Side-chain changes in a nanobody against serine O-acetyltransferase

The target is serine O-acetyltransferase from Enterocloster clostridioformis.

Target sequence: MKFEKVFHKGREHFLKNHKIRSKIYSLFCRMFFHCDIPFKTDIDKSVYFCHDAFGVVINPNARIMGGGGVIQNGVLIGEIDDSHRAPIIKEGAFIGARAIILGPVVVGKNSKIGAGSVVLQDVPDGCTAVGNPARIIYK

Starting nanobody, numbered sequentially along the chain: EVQLVESGGGLVQTGGSLRLSCTASGSISSLFRMGWYRQVPGTQYELVAGIFNNGRTFYEDSVKGRFTISRDNAKNTLYLQMNSLKPEDTGMYYCAGLEYYYGDDSWGQGTQVTVSS

A model of the two together, with the target as the first chain:
Amino acid sequence: MKFEKVFHKGREHFLKNHKIRSKIYSLFCRMFFHCDIPFKTDIDKSVYFCHDAFGVVINPNARIMGGGGVIQNGVLIGEIDDSHRAPIIKEGAFIGARAIILGPVVVGKNSKIGAGSVVLQDVPDGCTAVGNPARIIYK
Amino acid sequence: EVQLVESGGGLVQTGGSLRLSCTASGSISSLFRMGWYRQVPGTQYELVAGIFNNGRTFYEDSVKGRFTISRDNAKNTLYLQMNSLKPEDTGMYYCAGLEYYYGDDSWGQGTQVTVSS
């Protein structure tokens, strides 16, 4: 059973205000996939979650755009303060395992976030961010 | 190291069809995600269509229903069937593959598609 199928079905119920079914799907995701990704979160259907999103935590205000983006296990996408501004992950981005992306930053199209990196600034399209705090490697 | 070579581009009239091919120098089974991207001069690359190694496909909204991506692992080839072509589909089309572990990508040199009105 693939996380993406279950998540997007649960999100469909959430958006249609099917409260009971949405809660059942949410509990199932938490218990079976061991992740915390609210159905409120705007995640494109083309996004691939490696290892069925094991250990992934995503803030509900984040936006993950399409383009076949890849999110590896243990990724944290969150807010940095009480501003309710969360990261925007643009099309096709590759987010390496256990990366941490915080604050109102934009991770550019087809960019790469190295495994274990802590991203606290915008990452330009096509660039790579690595390290803690991450620095940008321009191509 | 996987090298990608595109072919099948050309000049076609509005409403026509083209089939792009992308042949790899090695096994494409090592490429977690493959895709077709296009660029009109003076613009950024945009995704056209992609396919994961498990067969799941995804498309840019403007090409849904008109374009079909597929892969043939035995021939190490990625295809893009383009039907009902429009002038706005004009551009240089690139094949790209994404490696799983480090996210390293491989890009072809491109094949030109020109759709005349």

Every structure and binding outcome here is computed rather than measured.

Step 1 combines F32P, F52L, R56P and D105L. The binder's F32 rests on target Y48 and V70, and its F52 on target Y48 and G68. Its R56 lies against target Y48, pairs with E4 and hydrogen-bonds to the backbone of S46 and V47, while its D105 forms a salt bridge with target K112. Here the changes sharply lower predicted binding. No reliable pose emerges, perhaps because aromatic surface and charge pairs disappear while prolines constrain two loops.

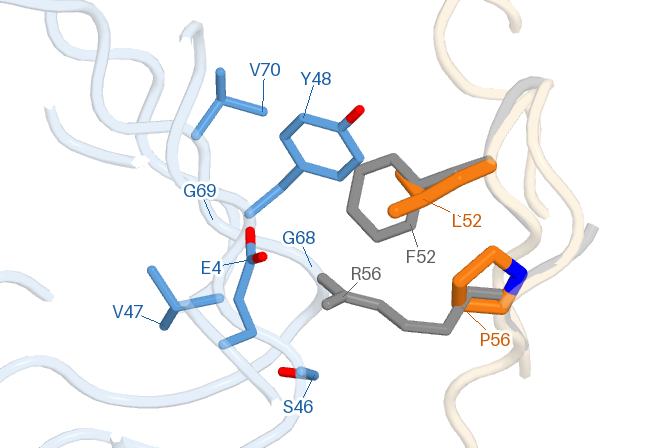
F52L and R56P laid onto the earlier pose, with old side chains gray, new ones orange, and target residues, including E4, Y48 and V70, blue. The close-ups each come from a single predicted structure, whose polar contacts are dashed; the text goes by what most predictions agree on, which may be fewer bonds.

Step 2 tries F58L, Y101M and D104L. F58, in CDR2, lies against target S46, G67 and G68, while Y101 and D104 in CDR3 only graze target F94 and K112, respectively. The mutations severely compromise predicted affinity, and the binder cannot be placed with confidence. F58L is the natural suspect, since it replaces the only closely packed residue of the three, but it is not isolated.

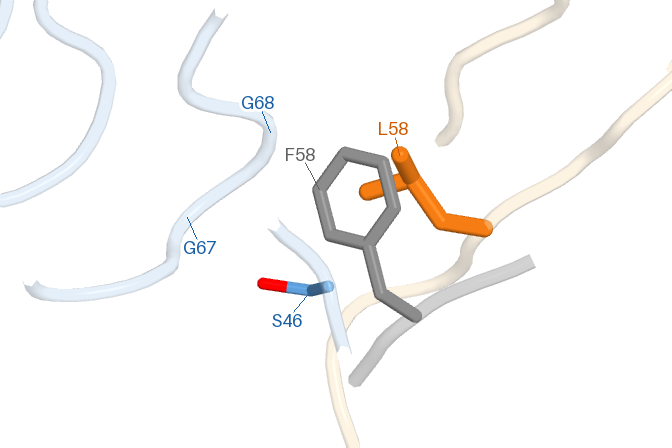
F58L beside target S46, G67 and G68.

Step 3 joins F58L with Y102E, G103A and D105F. Besides the F58 patch, this involves Y102, which brushes target F94, and G103 and D105, which hold target K112 by a backbone hydrogen bond and a salt bridge. Introduced into this binder, the set is a large setback for modelled binding. There is no dependable pose, and disruption at either patch could be responsible.

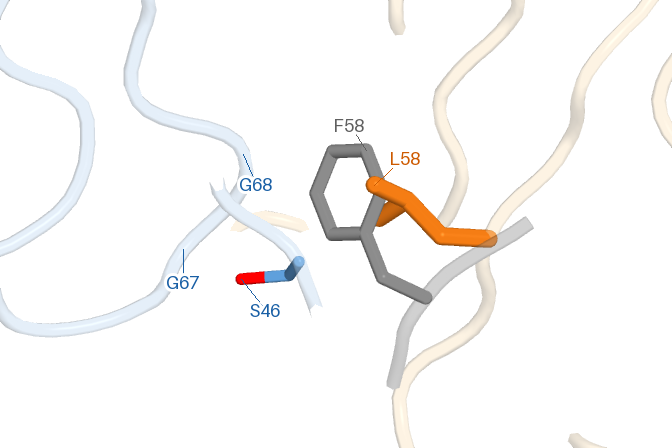
F58L with target S46, G67 and G68.

Step 4 makes F58Q alone, replacing the ring over target S46, G67 and G68. Set against the best design so far, still the starting one, the variant is predicted to be a far weaker binder. It finds no convincing pose. Glycines leave the target's backbone exposed, and a flat ring probably covers that surface much better than a flexible, polar glutamine.

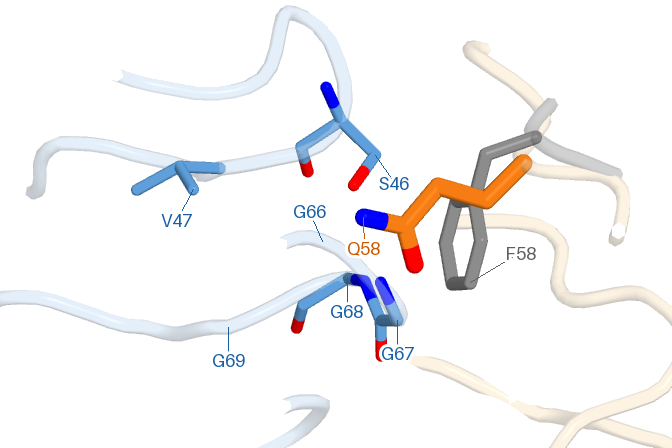
F58Q laid onto the earlier pose, near target S46, V47 and G66 through G69.

Step 5 brings in N54D, L98M and Y102N. All three old residues make only glancing contact: N54 with target Y48, L98 with target V70 and F94, and Y102 with target F94. Here the changes raise predicted binding, and all are carried forward. M98 now packs against target F94, D54 comes near target K2 and Y48, and N102 stays peripheral. Binder F32 also reaches target C50, although binder R56 loses its hydrogen bonds to the target backbone. Methionine's reach and flexibility may suit the F94 ring, and an acid near a lysine may help, but no single change can take the credit.

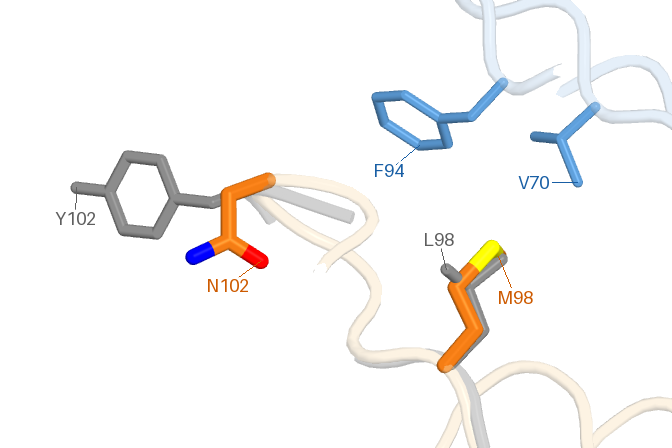
L98M and Y102N with target V70 and F94.

Step 6 is Y100W. This CDR3 tyrosine sits against target C50 and hydrogen-bonds to H51, with its backbone bonded to target Q72. The mutation compromises predicted affinity. Tryptophan only skims target H51, Q72 and F94, and binder F32 loses its contact with target C50. The larger ring, which lacks the hydroxyl, probably fits this partly polar spot less well.

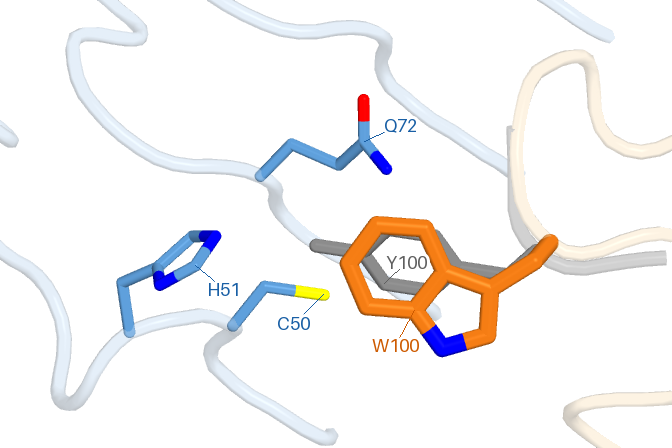
Y100W beside target C50, H51 and Q72.

Step 7 combines F32R, F58N and N102S. F32 covers target Y48, C50 and V70, F58 covers target S46 and the glycine pair, and N102 lightly touches target F94 and K112. Introduced together, they are a major setback for predicted binding. No trustworthy pose remains. Swapping two packed rings for polar side chains likely removes much of the hydrophobic contact, in keeping with F58Q.

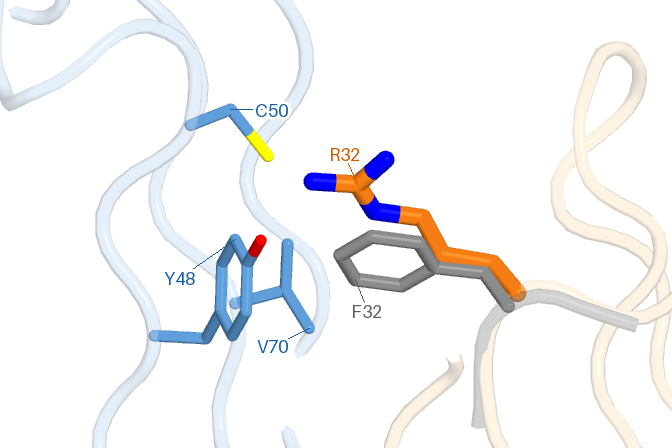
F32R laid onto the earlier pose, with target Y48, C50 and V70.

Step 8 makes F32L, R56T, T57I and Y101T. F32 contacts target Y48, C50 and V70. R56 rests on target Y48 and pairs with E4, but also sits close to the target's positively charged K2. T57 has no consistent contact, and Y101 grazes target F94. Set against the best design so far, this variant is predicted to be a stronger binder, and all four changes are kept.

L32 retains target C50 and T56 retains target Y48, while I57 and T101 make little or no contact. Binder D54 now forms a salt bridge with target K2 and a hydrogen bond with Y48, and binder F52 trades target G68 for V70. Backbone hydrogen bonds form from binder Y45 to target N110 and from binder G103 to target K112, though binder R33 and L47 lose target G92 and G67, respectively. Removing the arginine may relieve repulsion and let D54 engage the lysine, but the changes are not tested separately.

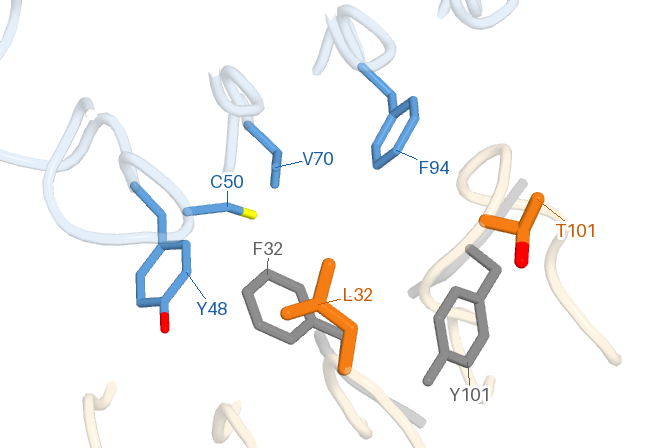
F32L and Y101T with target Y48, C50, V70 and F94.

Step 9 tries L32F, F52T, D54N and M98S. Beforehand, L32 touches target C50, F52 lies on target Y48 and V70, D54 engages target K2 and Y48, and M98 meets target F94. Here the changes greatly lower computed binding. The pose becomes uncertain. Small polar residues at 52 and 98 plausibly give up hydrophobic packing, while a neutral asparagine cannot keep the salt bridge.

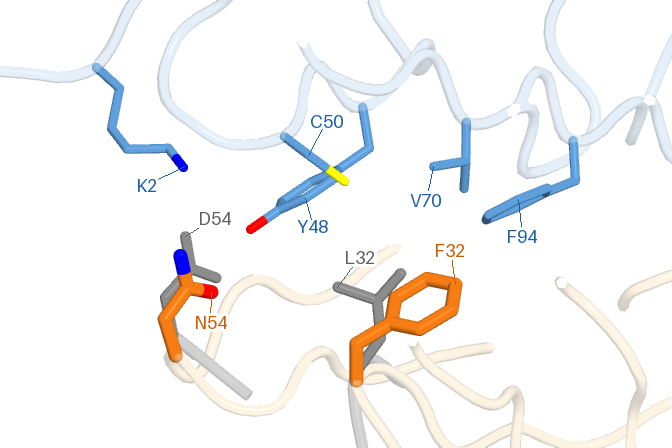
L32F and D54N laid onto the earlier pose, with target K2, Y48, C50, V70 and F94.

Step 10 restores three starting residues through D54N, T56R and I57T. D54 pairs with target K2, both D54 and T56 contact target Y48, and I57 has no regular partner. The mutations heavily compromise predicted affinity. R56 regains its bonds to target E4 and the S46 and V47 backbone, but N54 only brushes target Y48. Binder Y45 also loses target N110, and binder F52 loses target V70. This corner seems to prefer an acid facing K2 over an arginine facing E4, even when the arginine looks well connected.

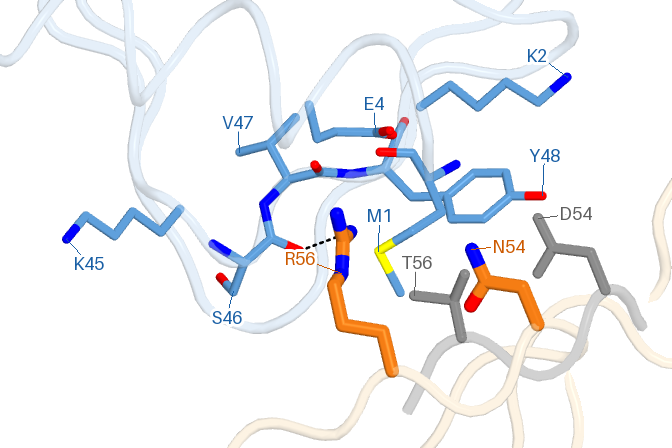
T56R and D54N near target K2, E4, S46, V47 and Y48.

Step 11 combines F58L, N102M, D104S and D105Y. F58 lies over target S46, G67 and G68, N102 and D104 sit loosely by target K112, and D105 forms a salt bridge with it. Introduced into this binder, the combination is a large predicted setback. L58 hardly reaches its patch, M102 and S104 remain marginal, and Y105 has no stable contact. The backbone bonds to target N110 and K112 also vanish. Losing the ring and the charge pair probably outweighs the contacts gained at target V70 and H51.

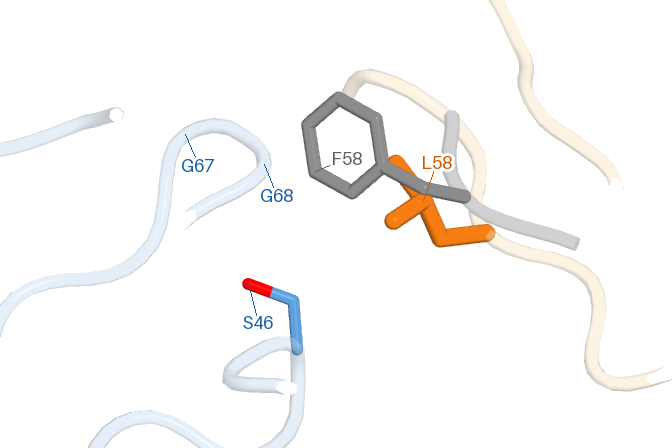
F58L next to target S46, G67 and G68.

Step 12 is L32A alone, at the CDR1 residue resting on target C50. Compared with the best design so far, the variant is expected to be a much weaker binder. Alanine only grazes target Y48 and V70, and the binder shifts. It gains contacts around target G67 and G68, but binder Y45, F52 and T56 lose target N110, V70 and Y48, respectively. Hydrophobic bulk at 32 appears to help seat the whole binder.

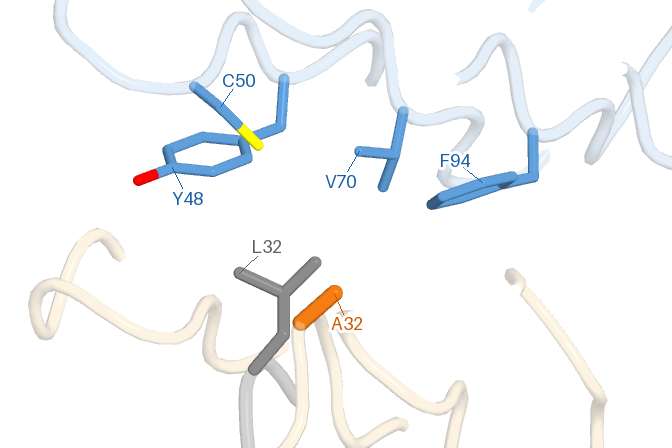
L32A with target Y48, C50, V70 and F94.

Step 13 makes F52V, changing the CDR2 ring that lies against target Y48 and V70. Here F52V lowers predicted binding drastically. No well-defined pose results. Valine is hydrophobic, but probably too short to span the two target side chains.

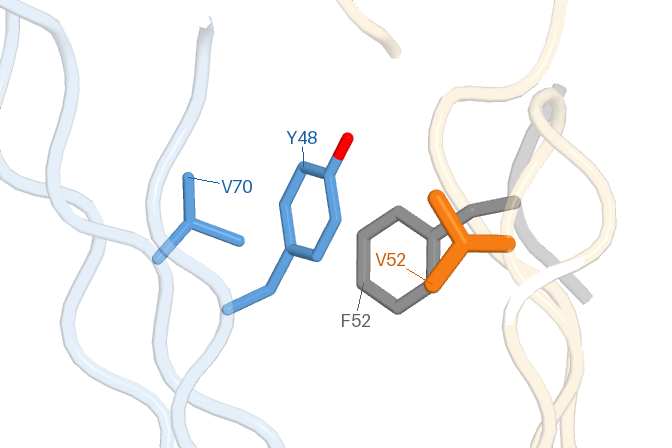
F52V beside target Y48 and V70.

Step 14 tries F52L at the same contact with target Y48 and V70. The mutation severely compromises modelled affinity, again leaving the pose unresolved. Leucine reaches farther than valine, so the two results suggest that this spot needs the broad, flat face of an aromatic ring.

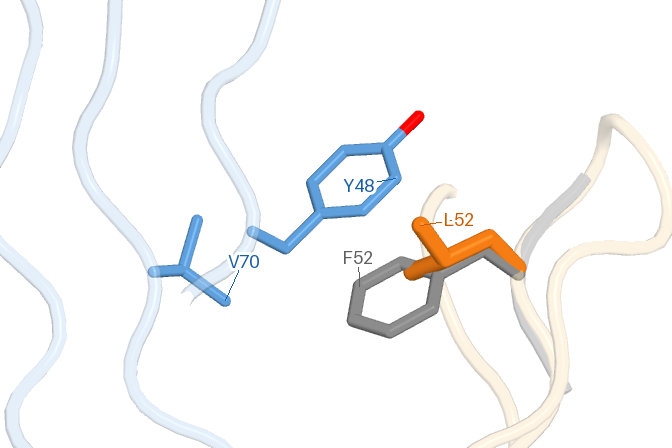
F52L laid onto the earlier pose, with target Y48 and V70.

Step 15 groups F52P, D54E, F58V and D105E. F52 covers target Y48 and V70, F58 covers target S46 and the glycines, and the aspartates pair with target K2 and K112. Introduced together, these changes are a severe setback for predicted binding. The binder has no reliable placement. Both glutamates preserve the charge, so losing the rings is the likelier cause, and the effect of the longer acids stays unknown.

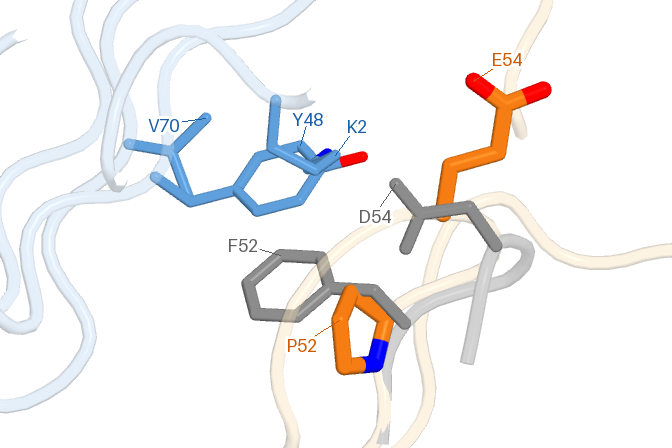
D54E and F52P laid onto the earlier pose, with target K2, Y48 and V70.

Step 16 is G103R, at the CDR3 glycine whose backbone hydrogen-bonds to target K112. Set against the best design so far, the variant is a far weaker binder in the prediction. That bond survives, but binder F58 comes off target G67 and G68 and binder Y45 loses target N110, despite new framework contacts at target G67. The loop may depend on glycine's small size or backbone freedom, and a positive charge near the lysine could add to the cost.

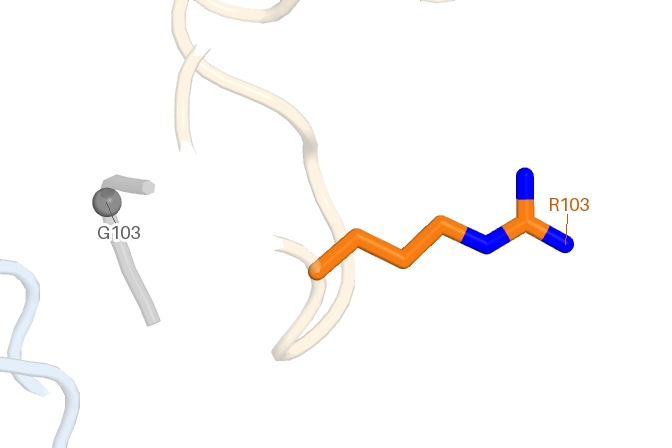
G103R, with the old binder laid onto the new pose.

Step 17 is D104R, at the neighboring aspartate that only brushes target K112. Here D104R raises predicted binding, and it is kept. R104 has no lasting target contact, while binder L32 picks up target V70 and binder Y100 gains a hydrogen bond to target H51. The arginine's own contacts do not explain the gain, which may come from an indirect adjustment of CDR3.

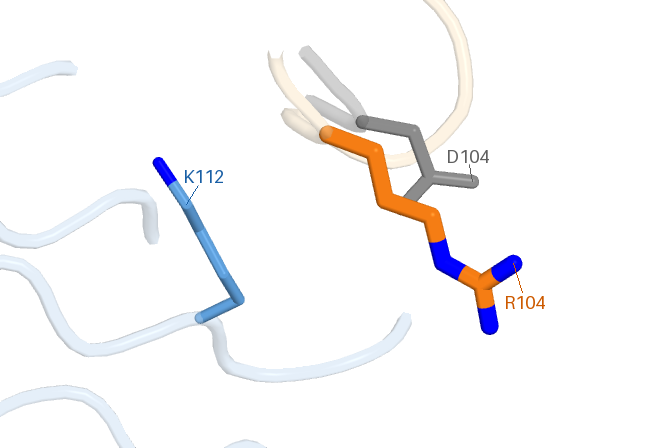
D104R with target K112.

The best design overall comes from step 17. It carries F32L, N54D, R56T, T57I, L98M, Y101T, Y102N and D104R, has a confidently modelled interface, and is predicted to bind far better than the starting nanobody.

Final sequence: EVQLVESGGGLVQTGGSLRLSCTASGSISSLLRMGWYRQVPGTQYELVAGIFNDGTIFYEDSVKGRFTISRDNAKNTLYLQMNSLKPEDTGMYYCAGMEYTNGRDSWGQGTQVTVSS

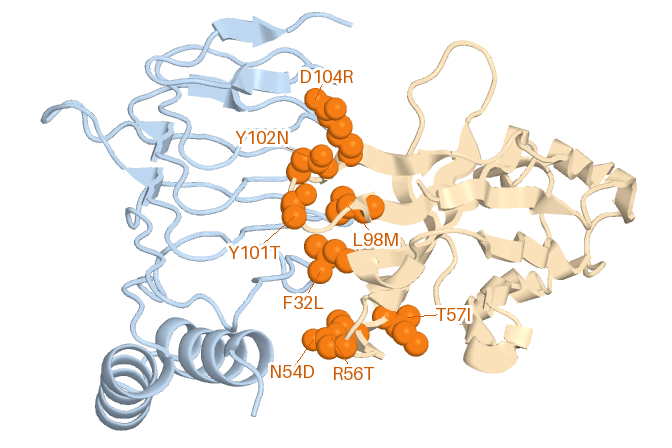
The whole final complex, with the target pale blue, the binder pale orange and side chains that differ from the start as orange spheres.

Against this target, the predictions favor a hydrophobic core laid across its loops. That means aromatic rings at binder 52, against target Y48 and V70, and at binder 58, over target S46, G67 and G68. Position 32 needs a sizable nonpolar side chain such as leucine against target C50 and V70. Methionine at 98 fits target V70 and F94, though its benefit is seen only alongside other changes.

Around that core, the predictions favor tyrosine at 100 for target H51 and Q72, and glycine at 103 by target K112. Grouped changes also support aspartates at 54 and 105, facing target K2 and K112, and a small neutral residue such as threonine at 56. Binder R33, Q44 and Y45 add hydrogen bonds to target G68, D125 and N110, respectively, but are never varied.

The changes to avoid, by these predictions, are replacing either core ring with an aliphatic or polar side chain, shrinking 32 to alanine, enlarging 100 to tryptophan, and neutralizing 54 while restoring arginine at 56. In CDR3, arginine is strongly disfavored at 103, where the backbone meets the target, yet favored at 104, just outside the interface.